Client: The target is a pentapeptide repeat-containing protein from Bacteroidota.

Target sequence: MDYIADKIFKNKSFIDFGLSIKSFEFCQFKNCDFSNSRLNNISFLECTFSDCNFSEVKIEHTAFKDVFFENCKLLGMQFQDSNPFLLQMRFTKCNLNLSSFYQVNLKQTSFIQCSLIETDFTESNLYAACFSNSDLSGAVFEHCDLQKADFRTAQNFIFDLNRNKVKGAKFSRENLMGLLIHYNIEIE

Starting minibinder: MTEAELIRKRKIRISKDFIKIIDNARDEAEREYEDEGTITAEEYAGKIAELDGLKARLEARLASLEQ

Folding the sequences together gives this model.
Amino acid sequence: MDYIADKIFKNKSFIDFGLSIKSFEFCQFKNCDFSNSRLNNISFLECTFSDCNFSEVKIEHTAFKDVFFENCKLLGMQFQDSNPFLLQMRFTKCNLNLSSFYQVNLKQTSFIQCSLIETDFTESNLYAACFSNSDLSGAVFEHCDLQKADFRTAQNFIFDLNRNKVKGAKFSRENLMGLLIHYNIEIE
Amino acid sequence: MTEAELIRKRKIRISKDFIKIIDNARDEAEREYEDEGTITAEEYAGKIAELDGLKARLEARLASLEQ
């Protein structure tokens, strides 16, 4: 098996990974540039990415098995292209603007202090997901499973309760307007 | 407790949580084969082999981190 384990990559550029490396296990990528690279068919197991740039990256069939993204540029990422097998990700302080999670299983996924402006969650499973301190301006929630999802400190979301599963979802008094905007009511 | 020790304990907890996800995926594959008949015996064996191999690698890493 062609894999790399337990390595720390700092300040590297990963343009054009060769076919000889299929898997990274328990690796840390710090301040690495993945922009314009092809990560197609590569597997990441329990890897962390800190301060990394993923602009224009290709992730067709890329496996993210228990991966942590911290302070990463993930603008416009198409996560529906990734390998769904054992997909598990966590995001903190990431720019995920204009990304897509269309039909992706995001059960129990955390988006902490993330920018999720105009992110597409259509038909995703967000059961018990967490959006703590994240900006959801223009994010799309259509036909999602949002049961037990935590929006208590999330900002700027707007979606229709009737088009999503919302049993047990958590909100704060300060952010309920996004659920009620369609009714043209006044709230003090 | 040092920053390194906190990081190590966090890695241990995260890996243990992911092993639970693998165990659940193994149980789901068994239901798909035994109860629902939605996958073949060959598909089931392949899923189990991959999940068991992955779990073994994670358990070996946990043993190393817990030393």

Consultant: All the structures and binding effects here are computed, not measured.

Client: The first step is R61Y. In the binder's second helix, Arg61 forms a salt bridge with the target's Asp6 and rests against its Phe26. What happens?

Consultant: Predicted affinity is about unchanged, so the starting design remains the reference, our best so far. Tyr61 keeps the Phe26 contact but loses the salt bridge. Its ring may compensate for the missing charge.

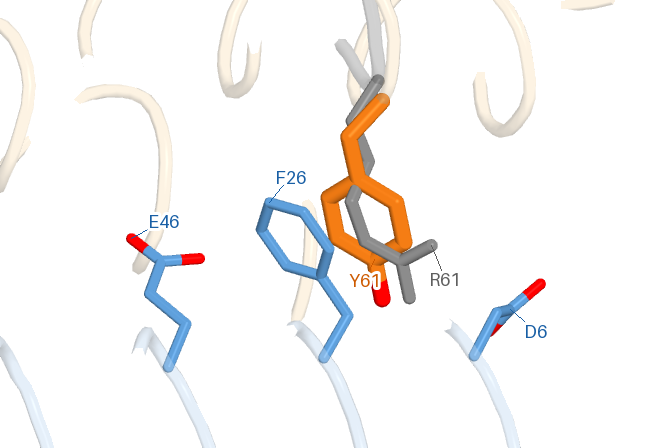
R61Y near the target's Asp6, Phe26 and Glu46, with the old side chain gray, the new one orange and target residues blue. In every panel, a dashed line is a polar contact in that particular model; the description keeps to bonds found in a majority of the models.

Client: What about F18L? Phe18, in the first helix, lies against the target's Leu45, Lys65, Asp66 and Gln88.

Consultant: That swap is expected to hurt, and Phe18 stays. The model cannot place the variant reliably. Leucine may be too small to cover this patch as a broad ring does.

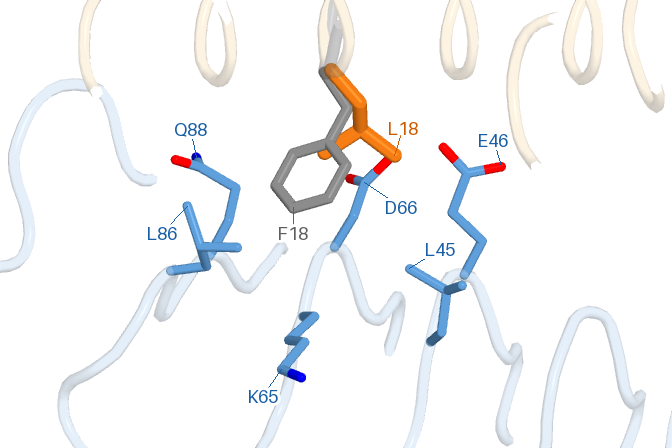
F18L laid onto the earlier pose, near the target's Leu45, Lys65, Asp66 and Gln88.

Client: And F18Y, at the same spot?

Consultant: It is predicted to bind more tightly and becomes the reference. Tyr18 lies against the target's Leu45 and Glu46. The binder's Lys47 gains contact with target Phe85, while its Ser15 loses a hydrogen bond to Glu46. A ring with a hydroxyl plausibly suits this mix of nonpolar and charged surface.

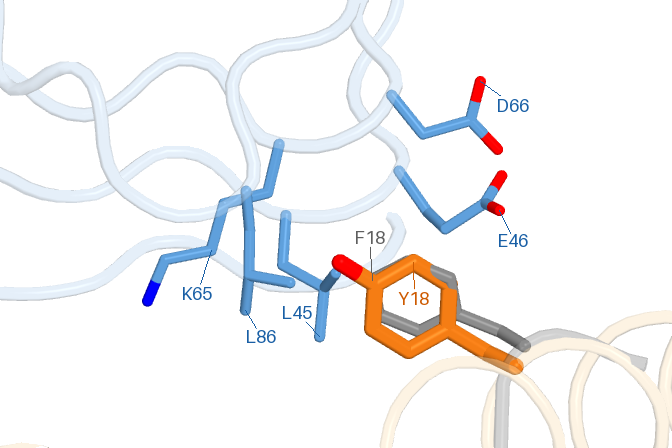
F18Y near the target's Leu45 and Glu46, with the old binder laid onto the new pose.

Client: Next come I14Q and E50D together. Ile14 touches the target's Phe26 and Glu46, while Glu50 forms a salt bridge with its Lys65 and touches Phe85.

Consultant: Predicted affinity decreases, so neither is kept. Gln14 retains only Phe26, and Asp50 has no lasting contact. Aspartate has the same charge but may be too short to reach Lys65, though either swap could be responsible.

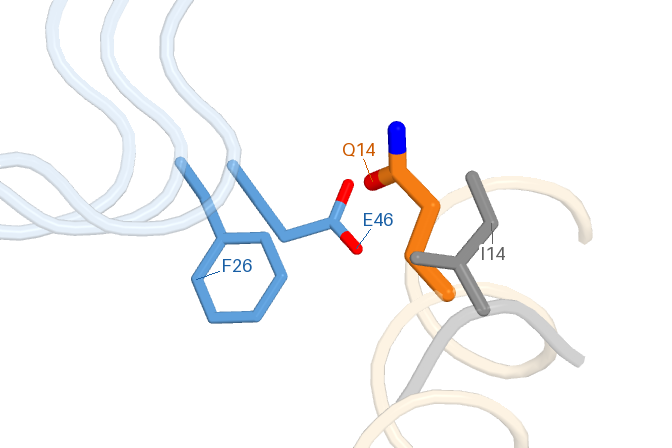
I14Q beside the target's Phe26 and Glu46.

Client: How do S15R and L51A fare? Ser15 only grazes the target's Phe26, and Leu51 leans on its Phe85.

Consultant: The pair is expected to help, and both enter the reference. Arg15 forms a salt bridge with target Glu46, while Ala51 has no stable contact. The binder's Tyr18 now meets target Lys65 and hydrogen bonds to the Leu86 backbone, and its Ile14 reaches target Arg90. The new charge pair is an appealing explanation, but the two swaps cannot be separated.

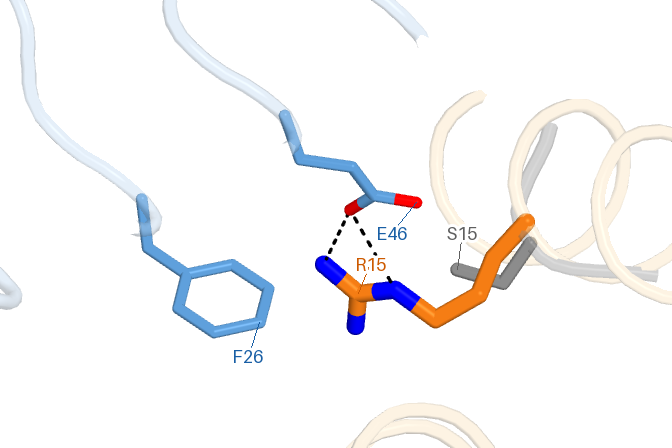
S15R near the target's Phe26 and Glu46, with the old binder laid onto the new pose.

Client: What does E32Q do? The binder's Glu32 has no regular contact with the target.

Consultant: Predicted binding holds about level, and the reference stands. Gln32 does not engage the target either, which probably explains why removing the charge matters little.

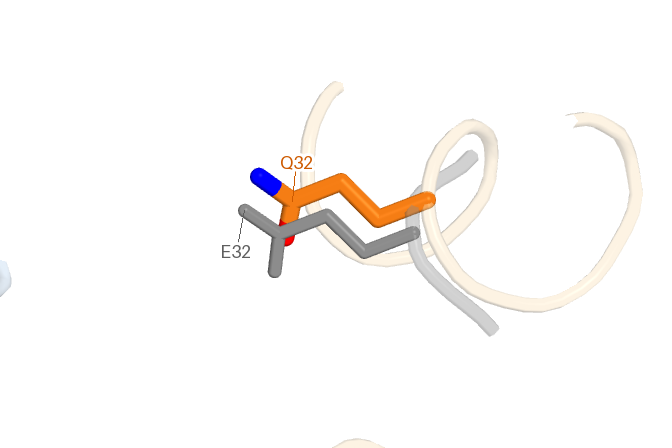
E32Q, with no target residue close enough to draw.

Client: Now A25I. In the first helix, Ala25 just brushes the target's Phe85 and Leu86.

Consultant: The variant is far less likely to bind, by the model, and is set aside. No dependable pose emerges. Those target residues are hydrophobic, but there may be no room beside them for a branched side chain.

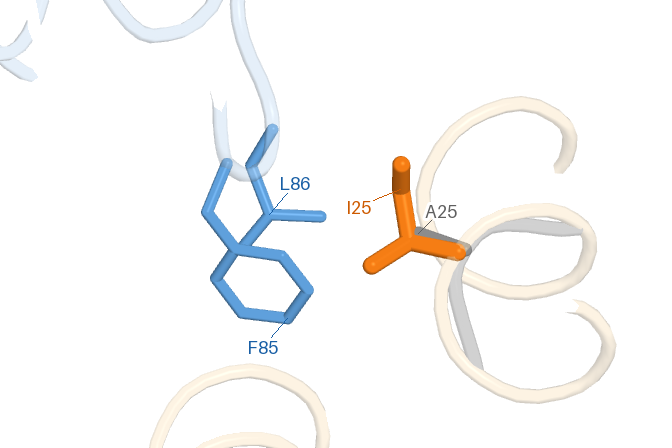
A25I laid onto the earlier pose, beside the target's Phe85 and Leu86.

Client: And L58F? In the second helix, Leu58 nestles against the target's Phe26 and Glu46.

Consultant: Predicted affinity decreases sharply, so Leu58 stays. The placement of this variant is also uncertain. A rigid ring probably crowds a space that leucine fits.

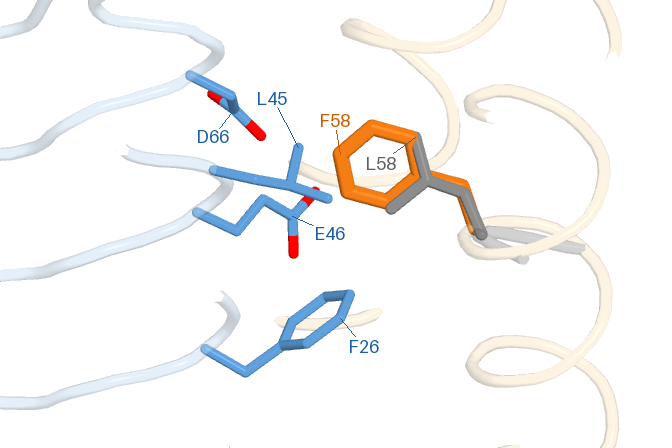
L58F laid onto the earlier pose, near the target's Phe26, Leu45, Glu46 and Asp66.

Client: Suppose the swap is R61W, replacing the arginine that meets the target's Asp6 and Phe26.

Consultant: It is predicted to bind more weakly and is not kept. Trp61 holds neither contact, whereas tyrosine retained Phe26. The larger ring system may not settle in this spot.

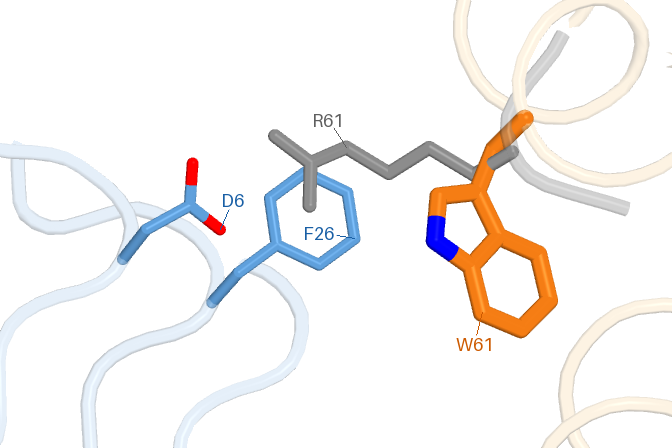
R61W near the target's Asp6 and Phe26.

Client: What about K47F together with L58F? Lys47 rests on the target's Phe85, and Leu58 on its Phe26 and Glu46.

Consultant: This is expected to hurt badly, and the reference stays. Phe47 touches target Pro84 and Phe85, and Phe58 touches Phe26 and Leu45. However, the binder shifts, and its Arg15 trades target Glu46 for Asp6. L58F was already strongly unfavorable alone, so it is the likely cause, and K47F's own effect is unknown.

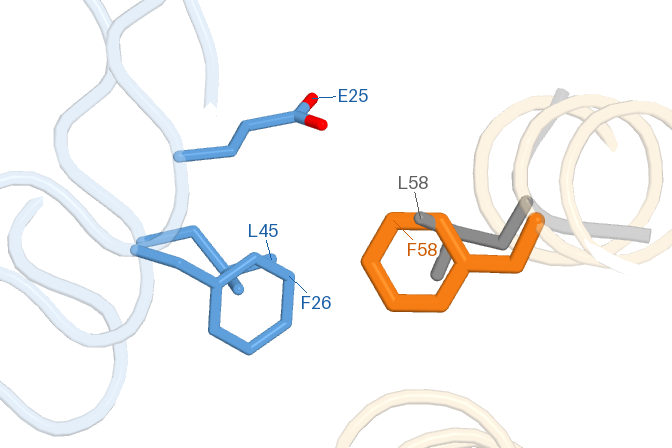
L58F near the target's Glu25, Phe26 and Leu45, with the old binder laid onto the new pose.

Client: The next step combines I14K and R15M. Ile14 lies against the target's Arg90, and Arg15 pairs with its Glu46.

Consultant: By the model, binding is less likely, so both are dropped. The pose moves, leaving Lys14 skimming target Phe26 and Glu46, and Met15 on Phe26. The binder's Tyr18 loses its backbone hydrogen bond. Methionine cannot make the salt bridge, and lysine may be repelled by target Arg90; either could contribute.

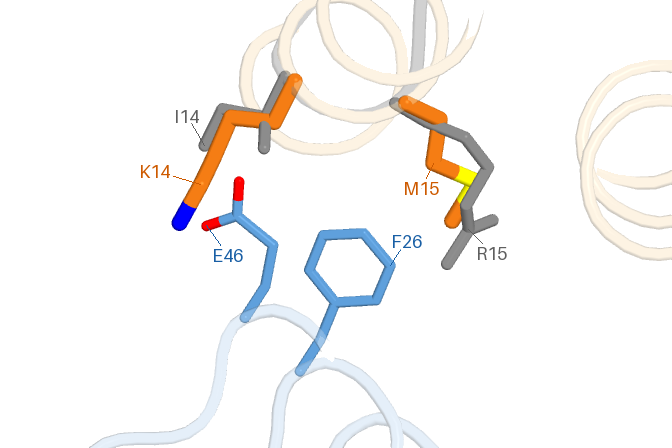
R15M and I14K near the target's Phe26 and Glu46, with the old binder laid onto the new pose.

Client: How about I22V and S64A? Ile22 touches the target's Leu86, while Ser64 makes no consistent contact.

Consultant: Predicted affinity increases, making this the reference. Val22 still touches Leu86, and Ala64 remains off the target, so the contacts do not explain the gain. Valine might fit more easily, or alanine might steady the second helix.

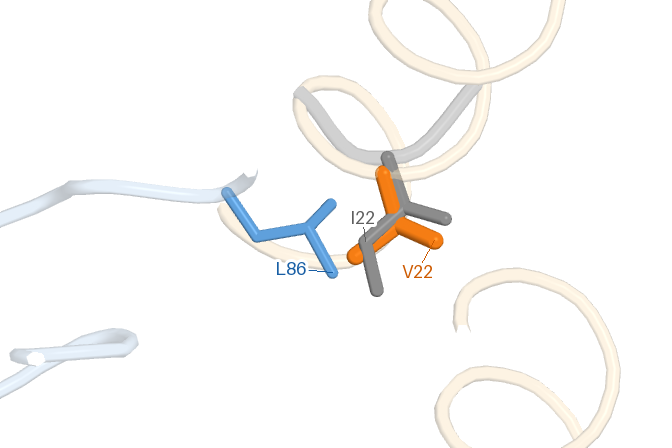
I22V beside the target's Leu86.

Client: Then K47Q and L54M. Lys47 sits against the target's Phe85, and Leu54 against its Leu45.

Consultant: This variant is predicted to bind much more weakly and is discarded. Gln47 keeps Phe85, and Met54 spreads across target Leu45, Lys65 and Leu86. Yet the binder's Ile14 leaves target Arg90, its Arg15 loses the Glu46 salt bridge, and its Tyr18 leaves Lys65. The longer methionine may disturb those contacts, although the lost charge at 47 could also matter.

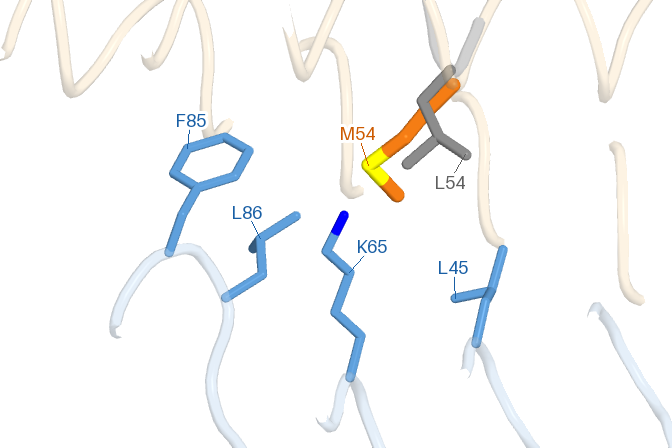
L54M near the target's Leu45, Lys65, Phe85 and Leu86, with the old binder laid onto the new pose.

Client: What happens with A25G, where alanine lightly touches the target's Phe85 and Leu86?

Consultant: The model sees little difference in binding, and Ala25 stays. Gly25 grazes the same residues, though the binder's Val22 and Glu50 lose contact with Leu86. Taken with isoleucine, this suggests that smallness matters more than the methyl group itself.

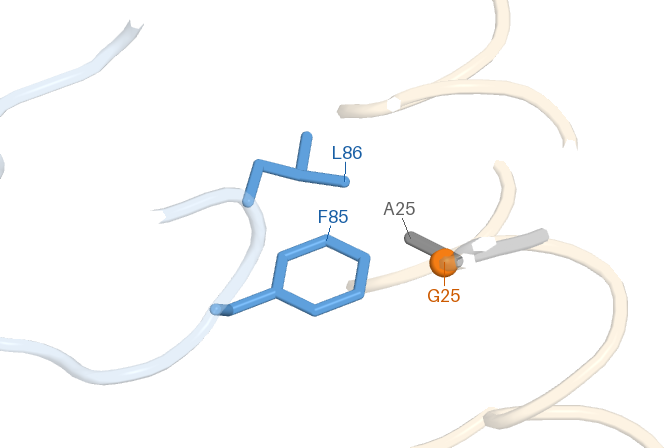
A25G beside the target's Phe85 and Leu86.

Client: And L54V on its own, replacing the leucine that meets the target's Leu45?

Consultant: That is expected to help, and it joins the reference. Val54 touches both Leu45 and Leu86 on the target. The binder's Ala25 also settles against target Phe85, and its Arg57 against Glu25. A shorter hydrophobic side chain may let the helices sit closer to the target.

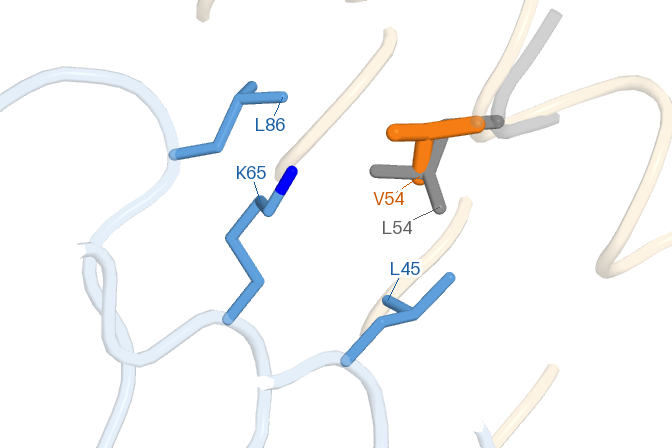
L54V near the target's Leu45, Lys65 and Leu86.

Client: What of R61F? Arg61 still pairs with the target's Asp6 and lies on its Phe26.

Consultant: Predicted affinity decreases, so arginine stays. Phe61 keeps only Phe26, and the binder's Arg57 no longer lies against target Glu25. Tyrosine also lost the salt bridge, with no clear penalty. Its hydroxyl may suit this acidic neighborhood better, but it was tried in an earlier design.

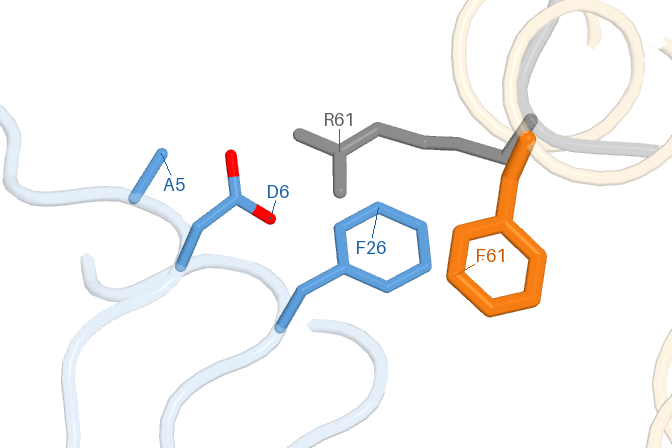
R61F near the target's Ala5, Asp6 and Phe26.

Client: Consider Y18H. Tyr18 touches the target's Lys65, Asp66 and Gln88 and hydrogen bonds to its Leu86 backbone.

Consultant: The swap is expected to hurt greatly and is not kept. His18 hydrogen bonds to target Glu46 and touches Asp66, giving up the other contacts. The binder's Arg15 no longer lies against Glu46. Histidine, like leucine, seems too small to span this patch.

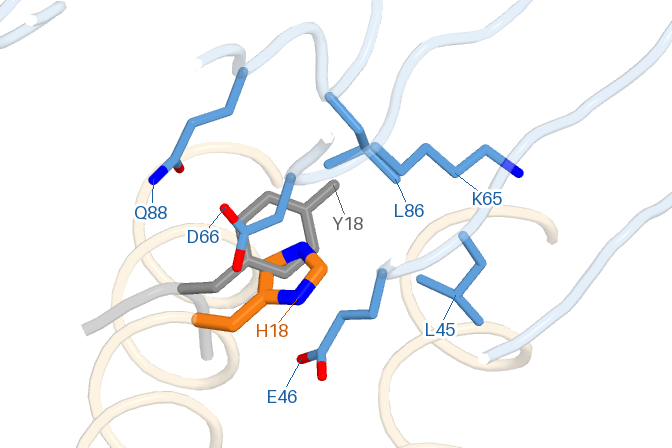
Y18H near the target's Glu46, Lys65, Asp66, Leu86 and Gln88.

Client: Which design comes out best overall?

Consultant: The one carrying S15R, F18Y, I22V, L51A, L54V and S64A. It is predicted to bind far more tightly than the start, and the model is confident about its interface.

Final sequence: MTEAELIRKRKIRIRKDYIKIVDNARDEAEREYEDEGTITAEEYAGKIAEADGVKARLEARLAALEQ

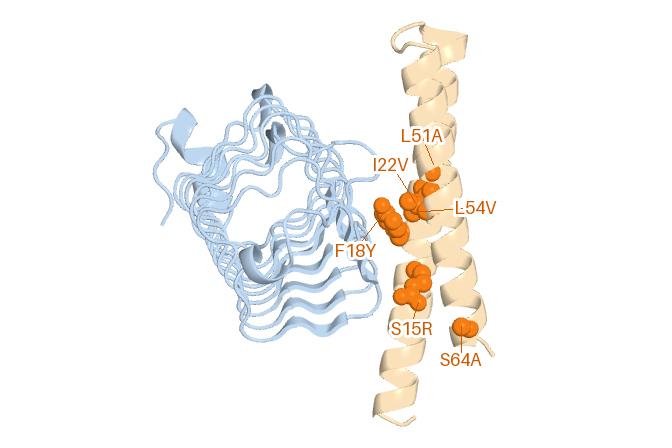
The final complex, with the target pale blue, the binder pale orange and the side chains that differ from the start as orange spheres.

Client: So what does this target want from a binder?

Consultant: The predictions favor a large aromatic side chain at binder position 18, with tyrosine the best tried. It covers the target's Lys65, Asp66 and Gln88 and hydrogen bonds to the Leu86 backbone.

They also favor compact hydrophobic residues: valine at 54 against target Leu45 and Leu86, leucine at 58 against Phe26 and Glu46, and alanine or glycine at 25 beside Phe85. The binder's Val22 touches target Leu86, while its Ile14, Ile21 and Lys47 lie against Arg90, Gln88 and Phe85, respectively, though none was tested alone.

Long charged side chains complete the modelled interface. The binder's Arg15, Arg57 and Arg61 pair with the target's Glu46, Glu25 and Asp6, and its Glu50 pairs with Lys65. Tyrosine was also tolerated at 61.

The predictions argue against extra bulk at 25 or 58, leucine or histidine at 18, and phenylalanine or tryptophan at 61. Paired swaps suggest, less certainly, avoiding methionine at 54, a shorter acid at 50, a polar residue at 14 and loss of the charge at 15.